The target is a Sel1 repeat family protein from Ectothiorhodospiraceae: MAQAAYAIGRRYEMGDGVAMQMETAARFYRQAALRGLPEAQHALGFLHATGQGVPRSNELAVSWLQQAAENGHAEAQHNLGVMYAEGRGVEVDYQTAVKWFYQAAINGCGPAREWLESRSDEAITVG

The starting binder is a nanobody: QVQLVESGGGLVQPGRSLRLSCAASGYTVSSSLIAWYRQAPGKQRELVASIDVDLFIRYADSVKGRFTISRDNGKNTVYLQMNSLKPEDTAVYYCNVPEYDYWGQGTQVTVSS

Structure prediction before any mutation:
Amino acid sequence: MAQAAYAIGRRYEMGDGVAMQMETAARFYRQAALRGLPEAQHALGFLHATGQGVPRSNELAVSWLQQAAENGHAEAQHNLGVMYAEGRGVEVDYQTAVKWFYQAAINGCGPAREWLESRSDEAITVG
Amino acid sequence: QVQLVESGGGLVQPGRSLRLSCAASGYTVSSSLIAWYRQAPGKQRELVASIDVDLFIRYADSVKGRFTISRDNGKNTVYLQMNSLKPEDTAVYYCNVPEYDYWGQGTQVTVSS
């Protein structure tokens, strides 16, 4: 159920056998995200943060990214870190941002590692 | 007016690395979300990675931990670092600006022993 809805959402996002329809992709992602699938929670949060197929909402993006990040989704952890670092949908909180970037880097997220390294001259290594 | 030019593809052995570049002209790469897509022979196109204005990222599950997307605003270029390449990564790789439906011409990546 959740994995099937996610797969259909991916097809509409990519135009895989169907014309690309971002609003439709978001609707299917929401079905899977409500059932707790981290990949769908991240995908839906990403679409809200970037305004693709849905009206842009940093608050909804933070809500979905938080769930995916708590489930260990590395890209969601990185993106949640960005939300806190820039105060998008939440108040700026650099300590929380660093925490999430660090978790993302441990989970293999290169952009998170690069972010941490650019902020420190003390040779803090995360991977 | 807008051109996206991919480069850096080639023939490599499994386990090796390649870095793809997407150089933009007539468009500023930091202005919106930019994505890498790939299409293998006989397969459907799939998202590989994306990066937005605020450095939001997304990767396909099949490339997580191996591929890294990045952006150099000074060179107006988006990169895809591809490590630990596998035969299933063989495809034509395209960069794209989804919001405006701008596409590059693609660069071939072939991973073969």
């Amino acid at each position: 159920m959740a994995q099937a809805a996610y797969a259909i959402g991916r097809r509409y996002e990519m135009g895989d056998g169907v014309a690309m329809q971002m609003e439709t992709a978001a609707r299917f992602y929401r079905q899977a995200a409500l059932r707790g699938l981290p990949e769908a929670q991240h995908a839906l949060g990403f679409l809200h943060a970037t305004g693709q197929g849905v009206p842009r909402s940093n608050e909804l993006a933070v809500s979905w990214l938080q769930q995916a990040a708590e489930n260990g989704h590395a890209e969601a952890q990185h993106n949640l870190g960005v939300m806190y670092a820039e105060g998008r949908g939440v108040e700026v909180d650099y300590q929380t941002a660093v925490k999430w970037f660090y978790q993302a880097a441990i989970n293999g997220c290169g952009p998170a590692r690069e972010w941490l390294e650019s902020r420190s001259d003390e040779a803090i290594t995360v991977g | 007016q807008v051109q996206l030019v991919e480069s850096g593809g080639g023939l490599v052995q499994p386990g090796r690395s390649l870095r793809l570049s997407c150089a933009a002209s007539g468009y500023t790469v930091s202005s919106s979300l930019i994505a890498w897509y790939r299409q293998a022979p006989g397969k459907q196109r799939e998202l590989v990675a994306s990066i937005d204005v605020d450095l939001f990222i997304r990767y396909a599950d099949s490339v997580k931990g191996r591929f890294t997307i990045s952006r150099d605003n000074g060179k107006n270029t988006v990169y895809l670092q591809m490590n630990s390449l596998k035969p299933e990564d063989t495809a034509v790789y395209y960069c794209n600006v989804p919001e405006y439906d701008y596409w590059g011409q693609g660069t071939q990546v072939t991973v073969s022993s």

The site is a largely helical surface. The target's Phe46, Ala49, Leu65, Val82 and Met83 form a hydrophobic patch, with Arg10, Glu13, Glu75, Glu86 and Arg88 supplying charges around it. The nanobody engages it mainly through its CDR2 loop. Numbering is sequential along each chain, not by an antibody scheme.

All structures and binding effects here are computed, and none is measured. Each mutant is made from and compared with the best design so far, the incumbent.

What does L55W do? The binder's Leu55 only grazes the target's His78, Asn79 and Val82.

Result: The mutant is a poorer predicted binder and has no reliable pose. Leucine's slight contacts do not explain the loss.

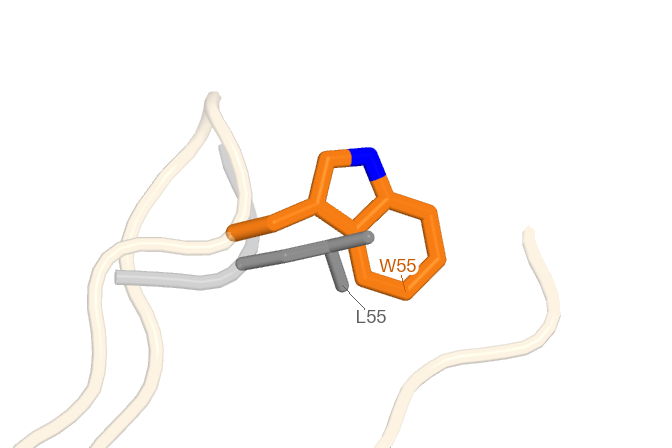
L55W, with the old side chain gray and the new one orange; target residues are blue in the close-ups, but none is near enough to draw here. Each close-up shows one of several predicted models, with close polar atoms joined by dashes; the text follows the consensus of the predictions, so the two can differ.

How does R58F fare? The binder's Arg58 forms a salt bridge with the target's Glu13, hydrogen-bonds to Tyr29 and lies against His42, Ala43 and Phe46, close to the like-charged Arg10.

Result: Binding is predicted to be much weaker, with no dependable pose. A phenyl ring offers neither charge nor hydrogen bonds, which probably matters beside Glu13.

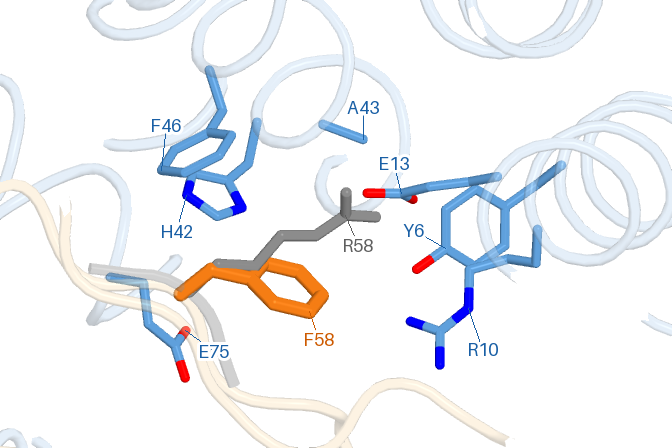
R58F laid onto the earlier pose, with target residues including Arg10, Glu13 and Phe46.

What follows from adding a hydroxyl with F56Y? The binder's Phe56 sits among the target's Phe46, Ala49, Leu65, Asn79, Val82, Met83 and Arg88.

Result: The substitution is computed to be strongly unfavorable, and the pose becomes uncertain. This mostly nonpolar pocket may lack room or a partner for the hydroxyl.

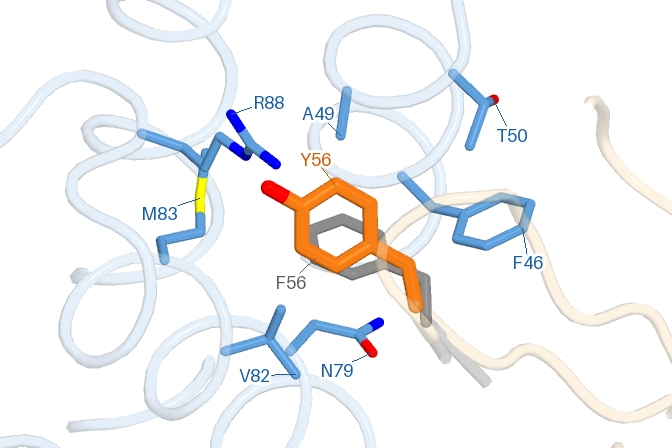
F56Y, with target residues including Phe46, Ala49, Val82 and Met83.

What is the effect of S50Q? The binder's Ser50 just brushes the target's Phe46.

Result: Predicted binding is about the same, so the incumbent stays. Gln50 rests against Phe46 and hydrogen-bonds to the target's Gln52, and the binder's Asp52 gains a salt bridge with Arg88. Perhaps offsetting this, the binder's Lys64 loses its hydrogen bond to His73, and its Thr68 leaves Gly110.

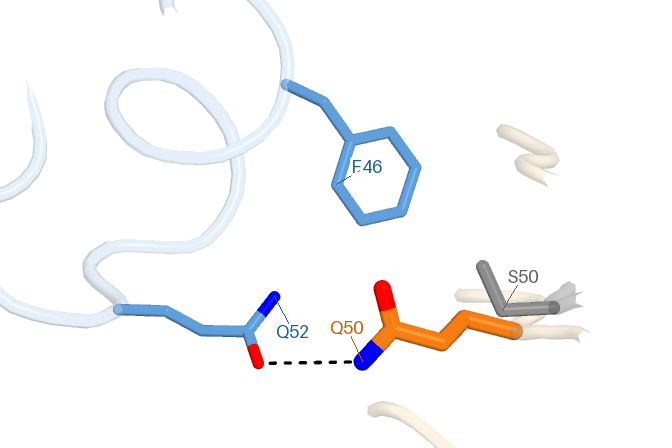
S50Q, with the target's Phe46 and Gln52.

How do L33F, D52N and I57T act together? The binder's Leu33 and Asp52 lightly touch the target's Phe46 and Thr50, respectively. Its Ile57 contacts Glu75, His78 and Pro111, with a backbone hydrogen bond to Asn79.

Result: This mutant is a far poorer predicted binder, with no convincing placement. Added bulk, lost charge or reduced nonpolar contact could each contribute.

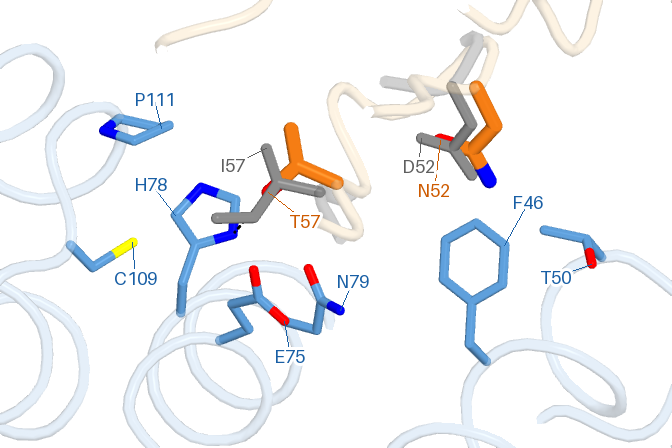
I57T and D52N, with target residues including Thr50, Glu75, His78 and Pro111.

What happens with R58H, which puts an imidazole where the binder's arginine pairs with the target's Glu13?

Result: It is predicted to weaken binding greatly, and no trustworthy pose emerges. Histidine is shorter and mostly neutral, so it probably cannot keep the salt bridge.

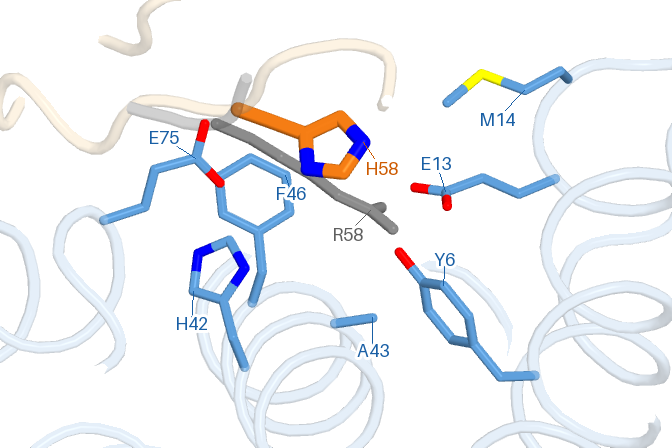
R58H, with target residues including Glu13, His42 and Phe46.

What about L55Q, a polar replacement for the binder leucine that skims the target's His78, Asn79 and Val82?

Result: The mutant is predicted to bind more weakly, and its placement is unclear. As with tryptophan, the contacts give no clear reason.

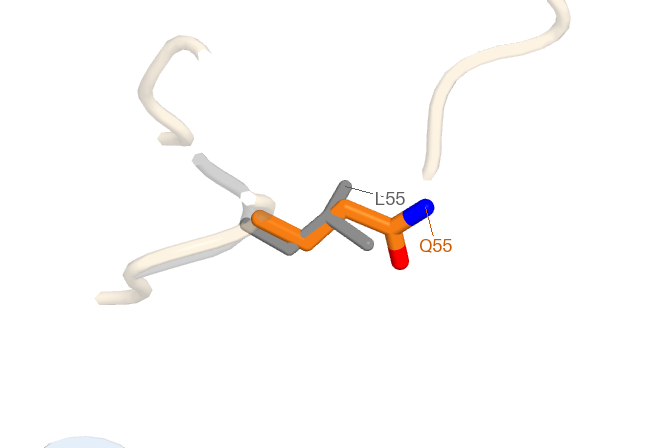
L55Q, with no target residue near enough to draw.

How does R58L compare? It puts a branched hydrocarbon where the binder's Arg58 meets the target's Glu13, Tyr29 and Phe46.

Result: It is computed to be highly unfavorable, again without a reliable pose. Nonpolar contact seems unable to replace arginine's charge and reach.

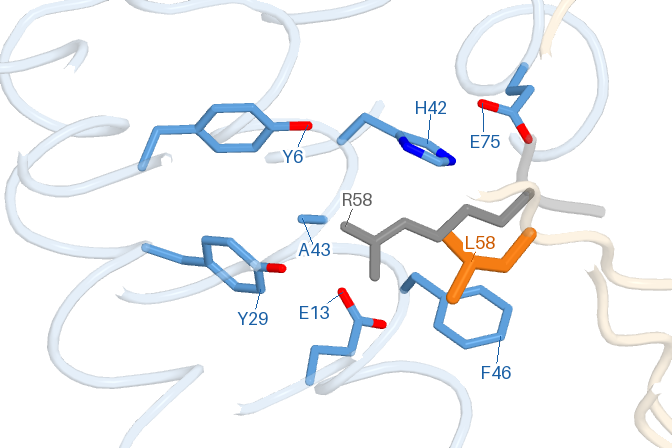
R58L, with target residues including Glu13, Tyr29 and Phe46.

What comes of combining L55W, I57A and E99H? The binder's Leu55 sits at the edge of the hydrophobic patch, Ile57 lies against the target's Glu75, His78 and Pro111, and Glu99 in CDR3 makes no lasting contact.

Result: The mutant is a better predicted binder and becomes the incumbent. The pose shifts, and Trp55 takes the pocket Phe56 held, touching the target's Gly45, Phe46, Ala49, Leu65, Asn79, Val82, Met83 and Arg88. Phe56 moves into Ile57's former place, Ala57 only grazes Glu75, and His99 has no steady partner. The binder's Leu47 gains a backbone hydrogen bond with Met14, while its Asp54 loses a salt bridge with Arg88.

Since L55W alone is unfavorable, it evidently depends on its companions. The smaller Ala57 may let the loop slide by one residue, but no mutant isolates that effect.

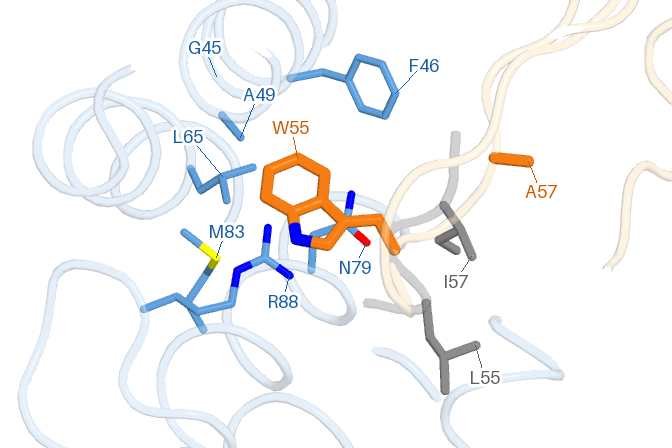
L55W and I57A, with target residues including Phe46, Ala49, Leu65 and Met83.

What do V53Y and W55T do together? The binder's Val53 makes a backbone hydrogen bond to the target's Arg88, and Trp55 fills the hydrophobic pocket.

Result: The pair is predicted to weaken binding sharply and leaves no settled pose. Threonine probably underfills the pocket, though the tyrosine may also contribute.

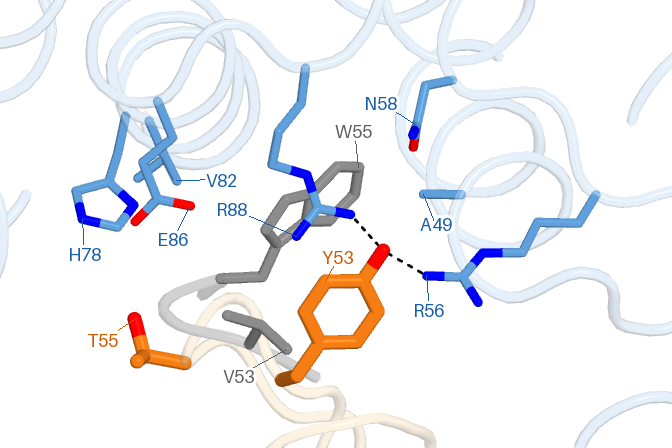
W55T and V53Y, with target residues including Ala49, Val82 and Arg88.

How does W55N with R58H fare? The binder's Trp55 occupies the pocket, while Arg58 pairs with the target's Glu13 and touches Ala43 and Phe46.

Result: This is a much poorer predicted binder, and its pose is uncertain. R58H is already damaging alone in the starting design, so asparagine's share is unknown.

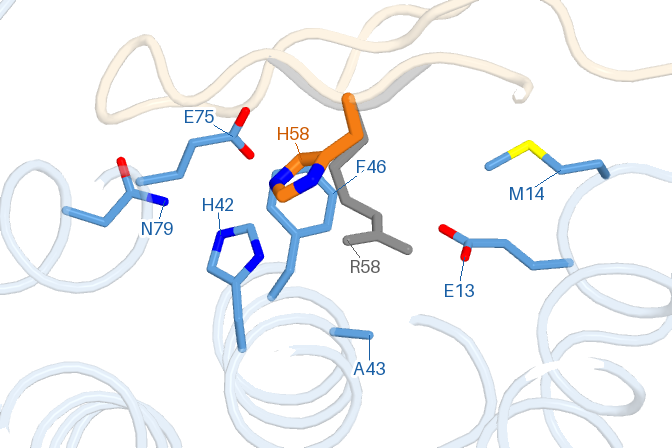
R58H laid onto the earlier pose, with target residues including Glu13, Ala43 and Phe46.

What is the effect of S32D with D52E? The binder's Ser32 in CDR1 has no steady contact. Its Asp52 touches the target's Phe46 and Thr50 and forms a salt bridge with Arg88.

Result: The mutant is predicted to bind more tightly and takes over as incumbent. Glu52 keeps those contacts, and both new residues form salt bridges with the target's Arg56. Added negative charge and a longer reach plausibly suit these arginines, but the credit cannot be divided.

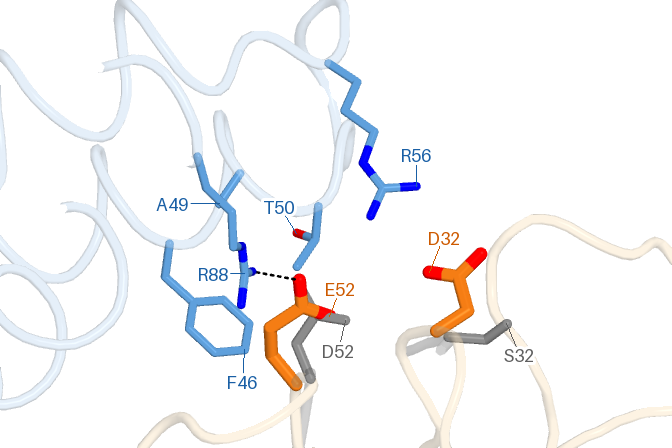
D52E and S32D, with target residues including Thr50, Arg56 and Arg88.

What does F56L change? The binder's Phe56 now lies against the target's Glu75, His78, Cys109 and Pro111, with a backbone hydrogen bond to Asn79.

Result: The substitution is computed to be favorable and is carried forward. Leu56 keeps all of these except the Cys109 contact. A smaller aliphatic group may fit here more easily, though the contacts alone do not explain the gain.

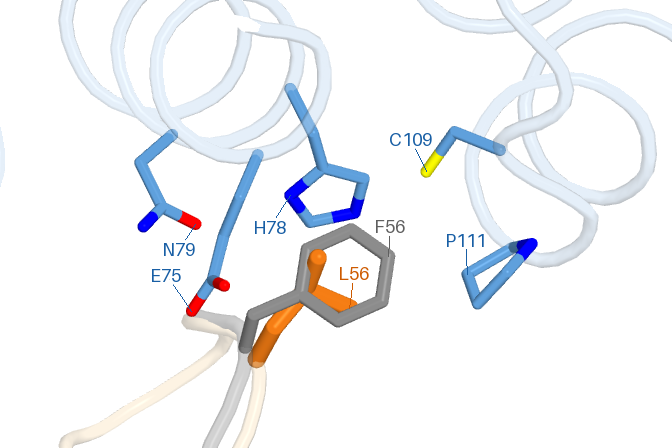
F56L, with the target's Glu75, His78, Asn79, Cys109 and Pro111.

What follows from W55S alone? The binder's Trp55 contacts the target's Phe46, Ala49, Leu65, Asn79, Val82 and Met83.

Result: The mutant is predicted to bind more weakly. Ser55 only skims His78 and Asn79, and the binder's Glu52 loses contact with Phe46. Leu56 picks up Asn79, Val82 and Met83, but apparently cannot make up for the missing indole.

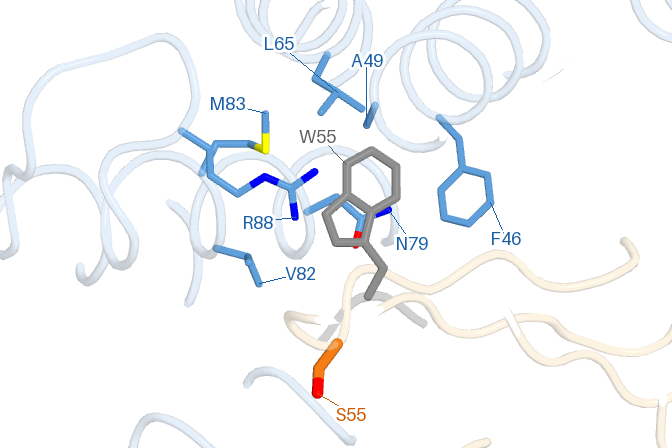
W55S, with target residues including Phe46, Leu65, Val82 and Met83.

How does S50Q behave in the present incumbent, where the binder's Ser50 still only brushes the target's Phe46?

Result: It is predicted to strengthen binding and joins the incumbent. Gln50 lies against Phe46 and hydrogen-bonds to the target's Glu13 as well as its Gln52. The Glu13 bond, absent when this substitution is made in the starting design, may account for the difference.

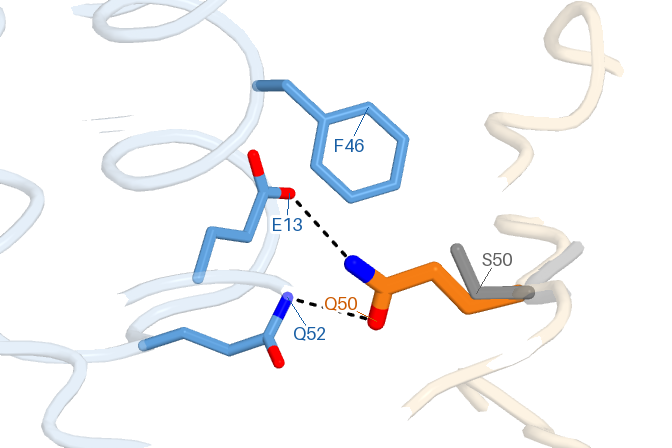
S50Q, with the target's Glu13, Phe46 and Gln52.

What about R58M, which puts a long, flexible, uncharged chain where the binder's Arg58 meets the target's Glu13, Ala43 and Phe46?

Result: Binding is predicted to be far weaker. Met58 keeps only the Phe46 contact, and a salt bridge gained between the binder's Glu52 and the target's Arg56 does not compensate. As with the other replacements here, the missing charge opposite Glu13 is the likely cause.

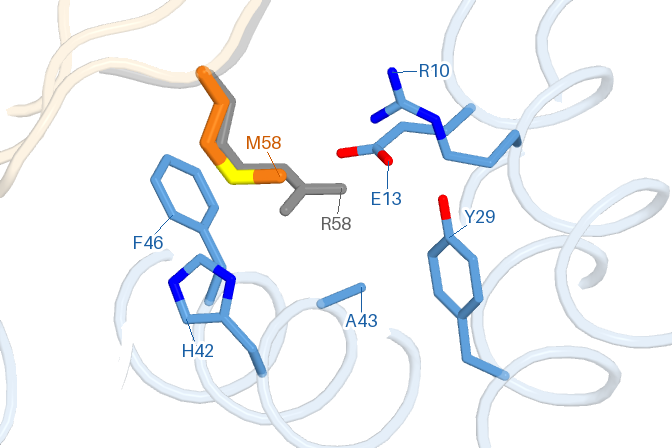
R58M, with target residues including Arg10, Glu13 and Phe46.

What does L33A do? The binder's Leu33 rests against the target's Phe46, Thr50 and Gln52.

Result: The mutant is a poorer predicted binder. Ala33 reaches only Thr50, and the binder's His99 loses a hydrogen bond to that residue's backbone. Despite new contacts elsewhere, leucine's cover over Phe46 seems to be missed.

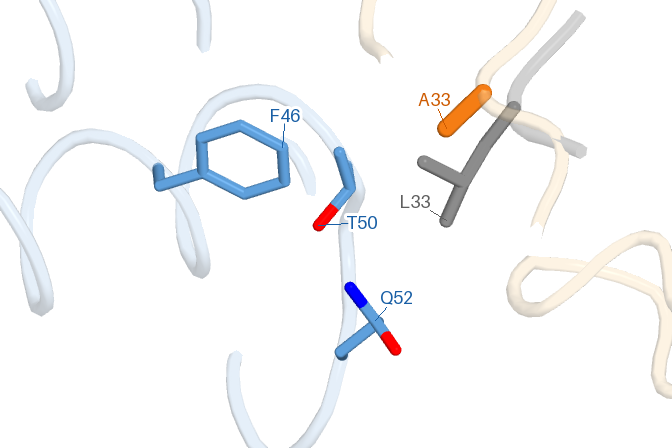
L33A, with the target's Phe46, Thr50 and Gln52.

The best design carries S32D, S50Q, D52E, L55W, F56L, I57A and E99H. It is a far better predicted binder than the start, with a confidently modelled interface.

Its sequence is: QVQLVESGGGLVQPGRSLRLSCAASGYTVSSDLIAWYRQAPGKQRELVAQIEVDWLARYADSVKGRFTISRDNGKNTVYLQMNSLKPEDTAVYYCNVPHYDYWGQGTQVTVSS

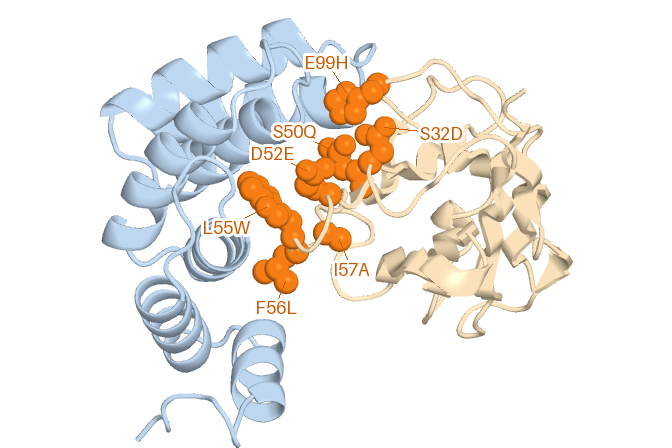
The final complex, with the target pale blue, the binder pale orange and the side chains that differ from the start as orange spheres.

For this target, the predictions favor an interface built on CDR2 with two anchors. One is a large aromatic group in the pocket lined by the target's Phe46, Leu65, Val82 and Met83, supplied by Trp55 in the pose reached together with Ala57 and His99. The other is Arg58, paired with the target's Glu13.

Around these, they favor binder Leu56 against the target's His78 and Pro111, Leu33 over Phe46, and Gln50 bridging Glu13 and Gln52. Acidic residues at binder positions 32 and 52 are favored as a pair, although only the salt bridge from Glu52 to the target's Arg88 persists in the final model.

The predictions argue against replacing Arg58, putting small or hydroxyl-bearing side chains in the pocket, and trimming Leu33. They also favor judging a substitution in context, since L55W and S50Q each fare differently as the residues around them change.